Side-chain replacements in an antibody Fv modelled against an ESAT-6-like protein

The starting design was an antibody Fv that sat across a helical, largely acidic face of its target, the ESAT-6-like protein from Nocardia farcinica. None of these binders was made or assayed, so the structures and binding effects are all computed.

Target: MADPSDSLAAAPTELVAAAKAVRTLLDELSSGFQSLDADVESLIGSWKGRQGERFAAGYAEVRGGLSELLDAMRDTTVALDTSAEAYLGLEGANAAAIESVASSLDLPDVS

Starting Fv: VH: EVQLQQSGAELVKAGASVKLSCPASGLTSLVKYAHWVKQRPEQGLEWIGRIRLISEYPKFDPKFQGKATITADTSSNTAYLQLSSLTSEDTAVYYCARELKKLLVYWGQGTTLTVSS VL: DIQMTQSSSSFSVSLGDRVTITCKATEDVYGFLAWYQQKPGSAPRLLISGASTLQTGVPSRFSGSGSGKDYTLSITSLQTEDVATYYCQQYYNDKFTFGGGTKLEIK

Binder residues carry H: or L: and are numbered sequentially along each chain; residues without a prefix belong to the target. In CDR-H1, H:Y33 hydrogen-bonded to E68 and D71. In CDR-H2, H:R52 formed salt bridges with E68 and D75, H:I54 lay against D75 and V78, and H:S55 and H:Y57 rested on R74. From CDR-L1, L:Y30 and L:F32 covered A56 and A60, respectively. In CDR-L3, L:Y92 lay across E41, A60 and R63, hydrogen-bonding to E41 and, through backbone, to R63, while L:D94 hydrogen-bonded to S67. Each candidate was compared with the parent sequence, meaning the best design up to that point.

The first candidate, H:R52N/H:I54D/H:S55D/L:Y30Q, was predicted to bind far more weakly. It could not be placed reliably on the target. It removed the arginine pairing with E68 and D75 and put two carboxylates near that acidic patch, so repulsion was a plausible cause, though four simultaneous replacements left the blame unassigned.

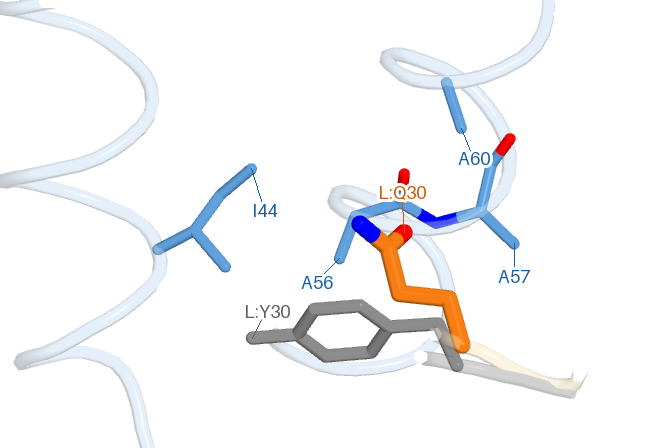
L:Y30Q laid onto the parent's pose near I44, A56, A57 and A60, with the old side chain gray, the new one orange and target residues blue. Dashes in these pictures mark polar contacts in a single prediction; the text counts only contacts that most of the models share.

H:Y33K/L:D94F was also predicted to bind much more weakly, with no dependable pose. Lysine might have seemed suited to E68 and D71, but it gave up the tyrosine's ring and hydroxyl. Meanwhile, phenylalanine had no side-chain group to keep the hydrogen bond to S67.

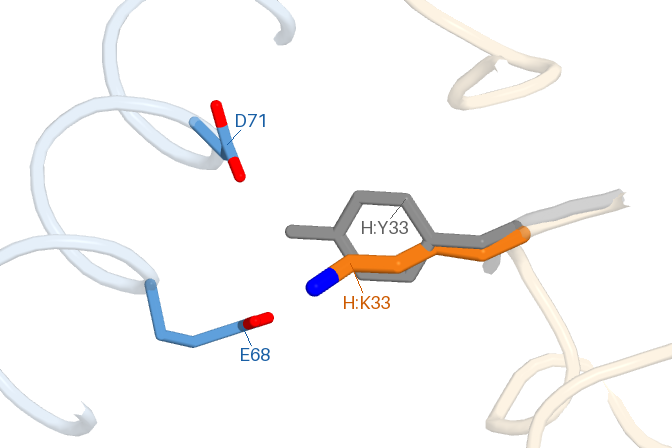
H:Y33K overlaid on the parent's pose beside E68 and D71.

With H:R52K/L:Y92W/L:N93M/L:D94Q, predicted binding was far weaker. The pose was uncertain, so only the old contacts offered clues. Lysine kept the charge of H:R52 but lacked the broad guanidinium group that can span two carboxylates, and tryptophan put a larger ring, without a hydroxyl, where L:Y92 had met E41.

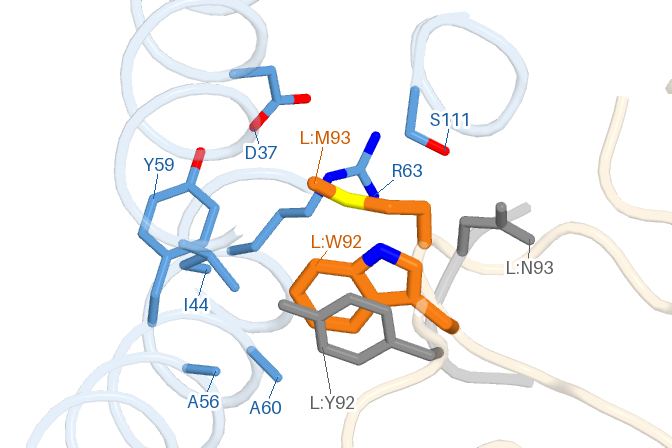
L:Y92W and L:N93M, with target residues including I44, A56, Y59, A60 and R63.

H:K32R/L:N93R was predicted to bind about as tightly as the parent sequence, which was retained. Both old residues had only grazed the target, whereas H:R32 formed a salt bridge with E68 and L:R93 formed one with E41. However, L:R93 also pressed against the like-charged R63, and L:Y92 lost its packing there. Those costs may have cancelled the new ion pairs.

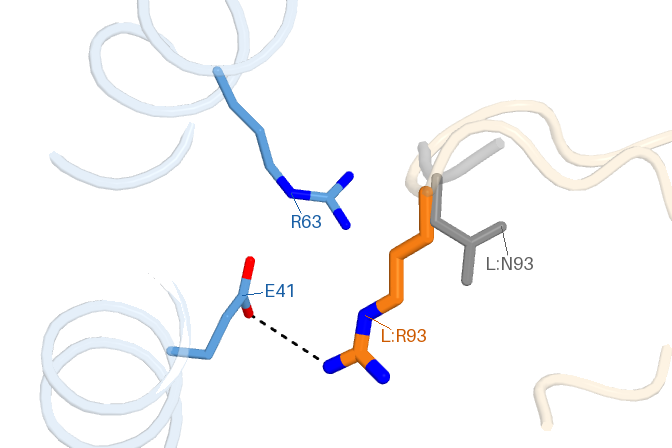
L:N93R shown with E41 and R63.

Much weaker binding was predicted for H:R52F/H:Y57N/L:Y30T/L:Y92I. No clear binding mode emerged. Phenylalanine could not supply the salt bridges to E68 and D75, and three tyrosines gave way to smaller residues, presumably leaving less surface against R74, A56 and A60.

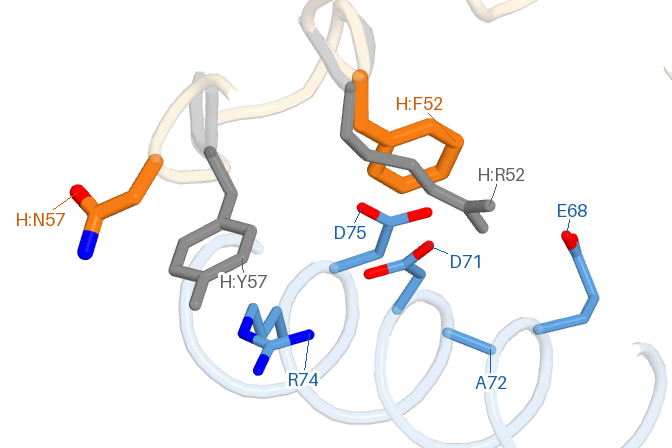
H:R52F and H:Y57N superimposed on the parent's pose, with E68, D71, A72, R74 and D75.

H:K32G/H:Y57Q/L:F32M/L:Y92D was predicted to bind far more weakly and had no trustworthy pose. H:K32 had hardly reached E68, but the other three replacements each removed an aromatic ring from the interface. Aspartate at L:92 would also have brought a negative charge toward E41, which the tyrosine had hydrogen-bonded.

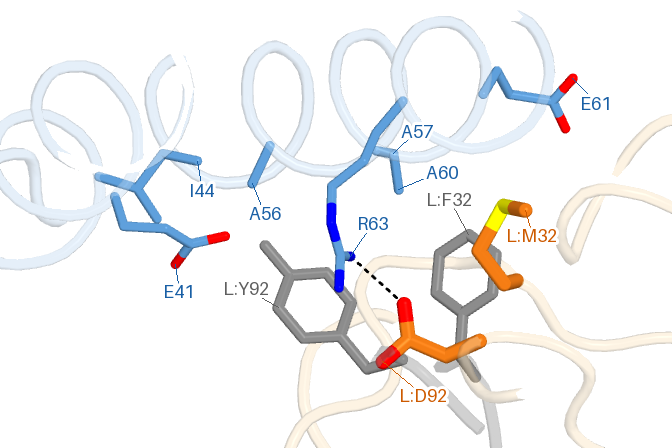
L:Y92D and L:F32M among target residues including E41, A57, A60 and R63.

For H:R50L/H:R52K, the prediction was much weaker binding. The complex was again poorly defined. H:R50 had only brushed D71, but its replacement took a positive charge away from the acidic patch. As in the earlier lysine candidate, keeping a charge at H:52 was not enough in this combination.

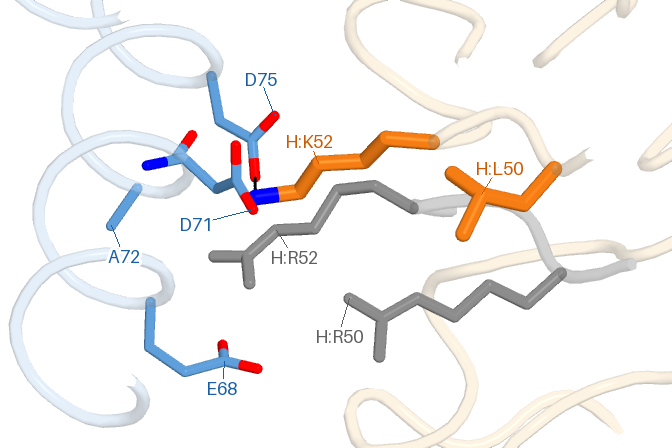
H:R52K and H:R50L facing E68, D71, A72 and D75.

H:K102Q/L:Y92F was predicted to bind more weakly, though the drop was smaller than the earlier ones. Its pose was still uncertain. H:K102, in CDR-H3, had made only a glancing contact with G64, and phenylalanine kept the ring of L:Y92 while dropping its hydroxyl. Loss of the hydrogen bond to E41 was a reasonable suspect, but removing the lysine's charge could also have mattered.

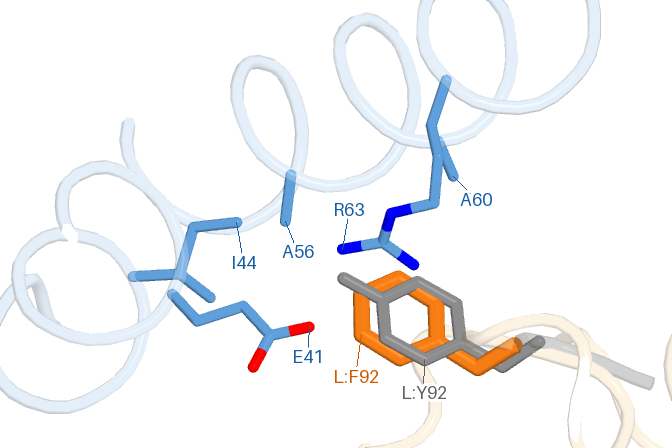
L:Y92F with E41, I44, A56, A60 and R63.

The candidate H:R50H/H:R52D was predicted to bind far more weakly. It yielded no convincing complex. Histidine is mostly neutral at physiological pH, and aspartate reversed the charge facing E68, D71 and D75, probably turning attraction into repulsion.

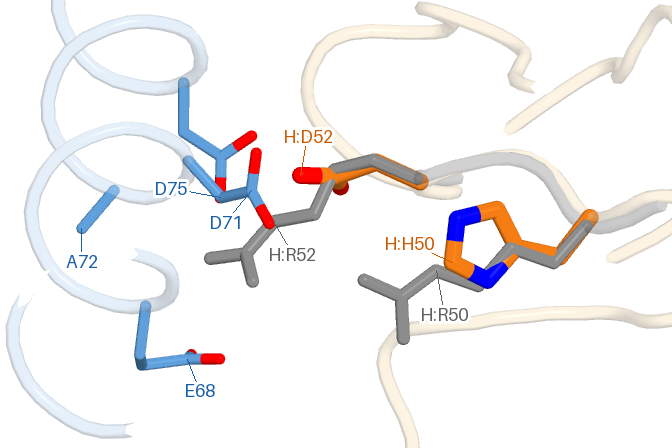
H:R52D and H:R50H laid onto the parent's pose near E68, D71, A72 and D75.

H:P58T/L:F96Y left predicted binding essentially unchanged, and the starting design remained the parent sequence. Neither position, in CDR-H2 and CDR-L3 respectively, touched the target consistently before or after. Elsewhere, H:R50 gained a salt bridge with D71 and H:R52 settled against D75, without a discernible benefit.

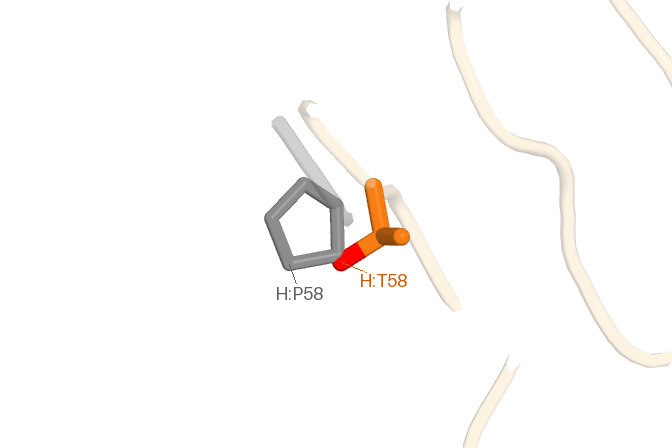
H:P58T, with no target residue close enough to be drawn.

H:I54L/L:F96W was predicted to bind more tightly and became the parent sequence. Leucine lay against D75 and V78 just as isoleucine had, and L:W96 still made no lasting contact with the target. H:R50 gained the salt bridge with D71, but that had also appeared in the preceding candidate without helping. The contacts therefore did not explain the gain; a better leucine fit or firmer loop support from tryptophan were possibilities.

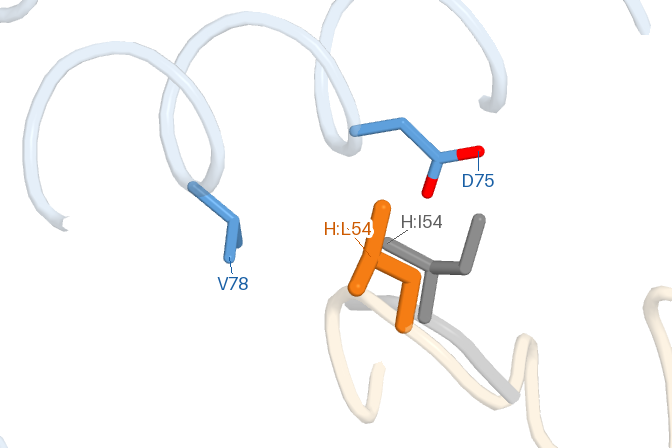
H:I54L next to D75 and V78.

Predicted binding became much weaker with H:Y33T/H:L54P. No reliable pose was found. Threonine was probably too short to reproduce the tyrosine's hydrogen bonds to E68 and D71. Proline offered less reach toward V78 and, by restricting the backbone, may have distorted CDR-H2.

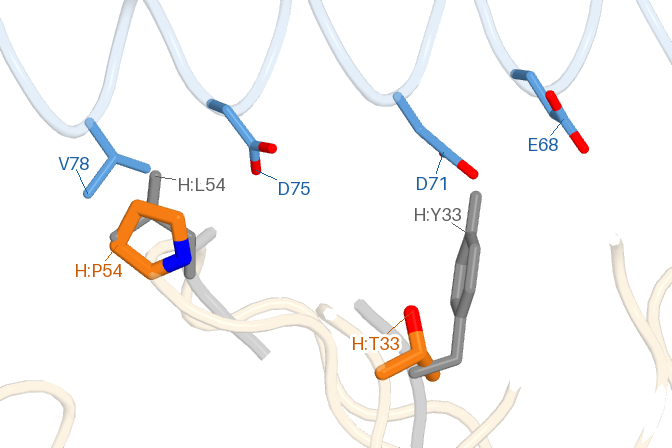
H:L54P and H:Y33T with E68, D71, D75 and V78.

Tighter binding was predicted for H:P58T/L:D94E, and both replacements were carried forward. Glutamate, one methylene longer than aspartate, kept the hydrogen bond to S67 and also reached R63. Nearby, L:Y30 gained packing with I44, L:F32 with A57 and L:Y92 with E41, suggesting that the light chain sat more snugly. H:T58 stayed off the target, but an indirect contribution could not be excluded.

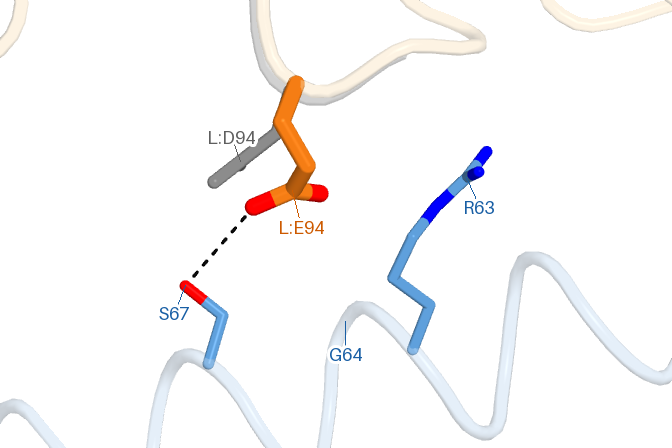
L:D94E alongside R63, G64 and S67.

H:Y33R/H:L53I/L:N93R/L:K95P was predicted to bind more tightly and became the new parent sequence. H:R33 exchanged the tyrosine's hydrogen bonds to E68 and D71 for a salt bridge with D71 and a hydrogen bond to S67. H:R52 also gained a salt bridge with D71, while H:R50 lost its own and L:E94 let go of S67. L:R93 paired with E41, this time without the close approach to R63. Positions H:53 and L:95 had no regular target contact before or after. Better charge pairing was a likely explanation, although no replacement was isolated. The earlier H:Y33K candidate suggested that either arginine's geometry or the accompanying replacements mattered.

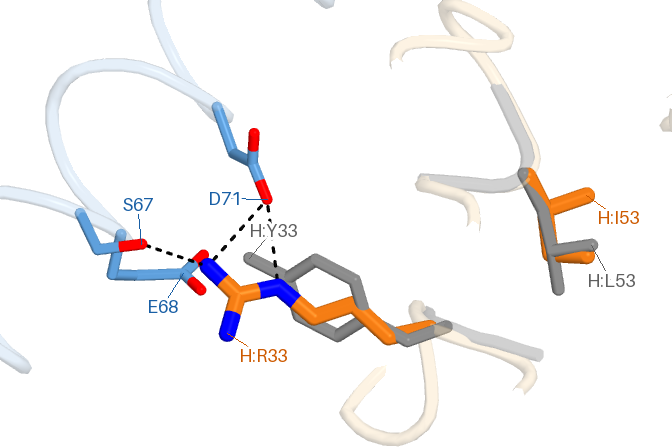
H:Y33R and H:L53I, with S67, E68 and D71.

H:R50T/H:Y57L/L:Y30Q/L:R93L was predicted to bind far more weakly than this parent sequence. Its position on the target was unresolved. Leucine at L:93 could not keep the salt bridge with E41, and H:T50 removed a charge at the edge of S67 and D71. Also gone were the rings covering R74 and the patch of I44, E53 and A56. Any of these losses could have contributed.

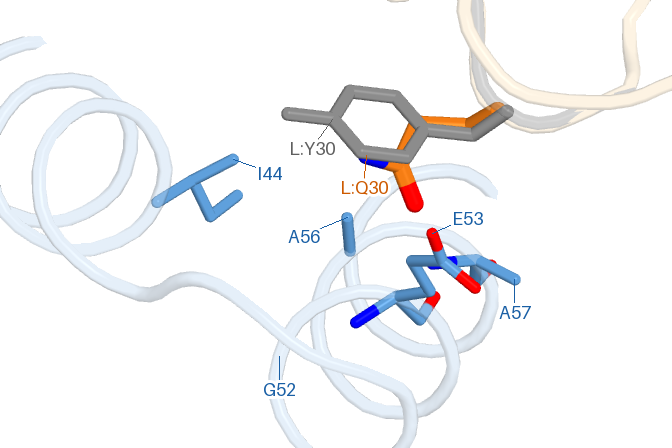
L:Y30Q overlaid on the parent's pose near I44, G52, E53, A56 and A57.

For H:Y57W/L:Y92H, much weaker binding was predicted. Both replacements were aromatic, yet no dependable pose resulted. Tryptophan may have been too bulky against R74, and the shorter histidine may have been unable to cover A60 and R63 while reaching E41.

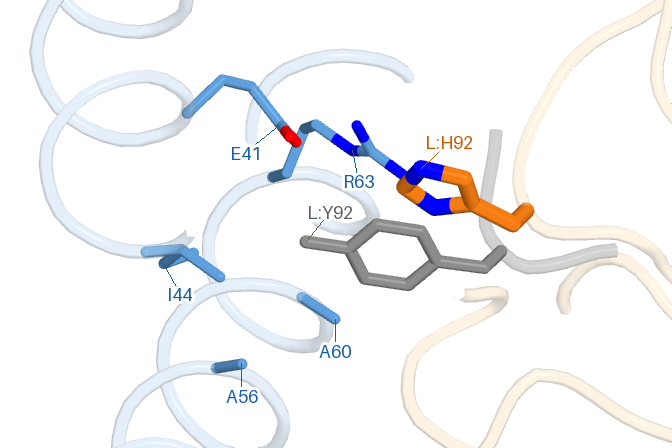
L:Y92H with E41, I44, A56, A60 and R63.

The best design overall carried H:Y33R/H:L53I/H:I54L/H:P58T/L:N93R/L:D94E/L:K95P/L:F96W. It had a confidently modelled interface and was predicted to bind far more tightly than the starting Fv.

Best design: VH: EVQLQQSGAELVKAGASVKLSCPASGLTSLVKRAHWVKQRPEQGLEWIGRIRILSEYTKFDPKFQGKATITADTSSNTAYLQLSSLTSEDTAVYYCARELKKLLVYWGQGTTLTVSS VL: DIQMTQSSSSFSVSLGDRVTITCKATEDVYGFLAWYQQKPGSAPRLLISGASTLQTGVPSRFSGSGSGKDYTLSITSLQTEDVATYYCQQYYREPWTFGGGTKLEIK

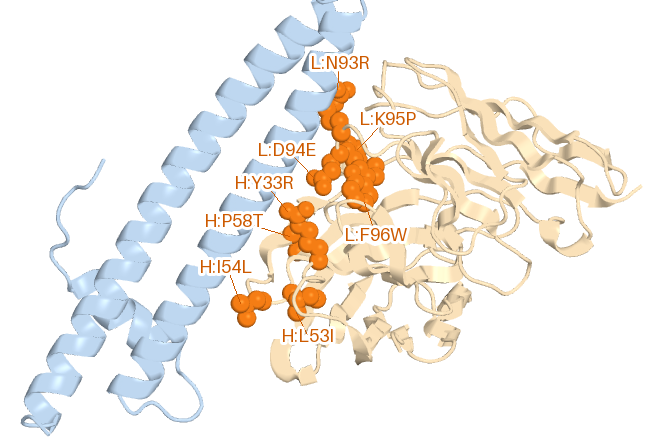
The whole final complex, with the target pale blue, the binder pale orange and side chains differing from the start as orange spheres.

For this target, the predictions favored arginines facing the acidic residues: H:R52 against E68, D71 and D75, H:R33 against D71 and S67, and L:R93 against E41, preferably clear of R63. They favored aromatic cover from L:Y30 over I44, E53 and A56, from L:F32 over A57 and A60, and from H:Y57, beside the small H:S55, over R74. Tyrosine suited L:92, where it combined packing with a hydrogen bond to E41, and a branched aliphatic residue suited H:54 beside V78. Glutamate at L:94 and tryptophan at L:96 came with predicted gains, but their individual roles were unclear.

The predictions disfavored carboxylates in CDR-H2 near the acidic patch, and lysine or threonine at H:33. Every candidate replacing H:R52, H:Y57 or L:Y92, even conservatively, was predicted to bind more weakly, as was every one replacing H:R50 or L:Y30. Because replacements always came in groups, these were preferences inferred from combinations, and they pointed toward keeping the central arginines and tyrosines while adjusting the residues around them.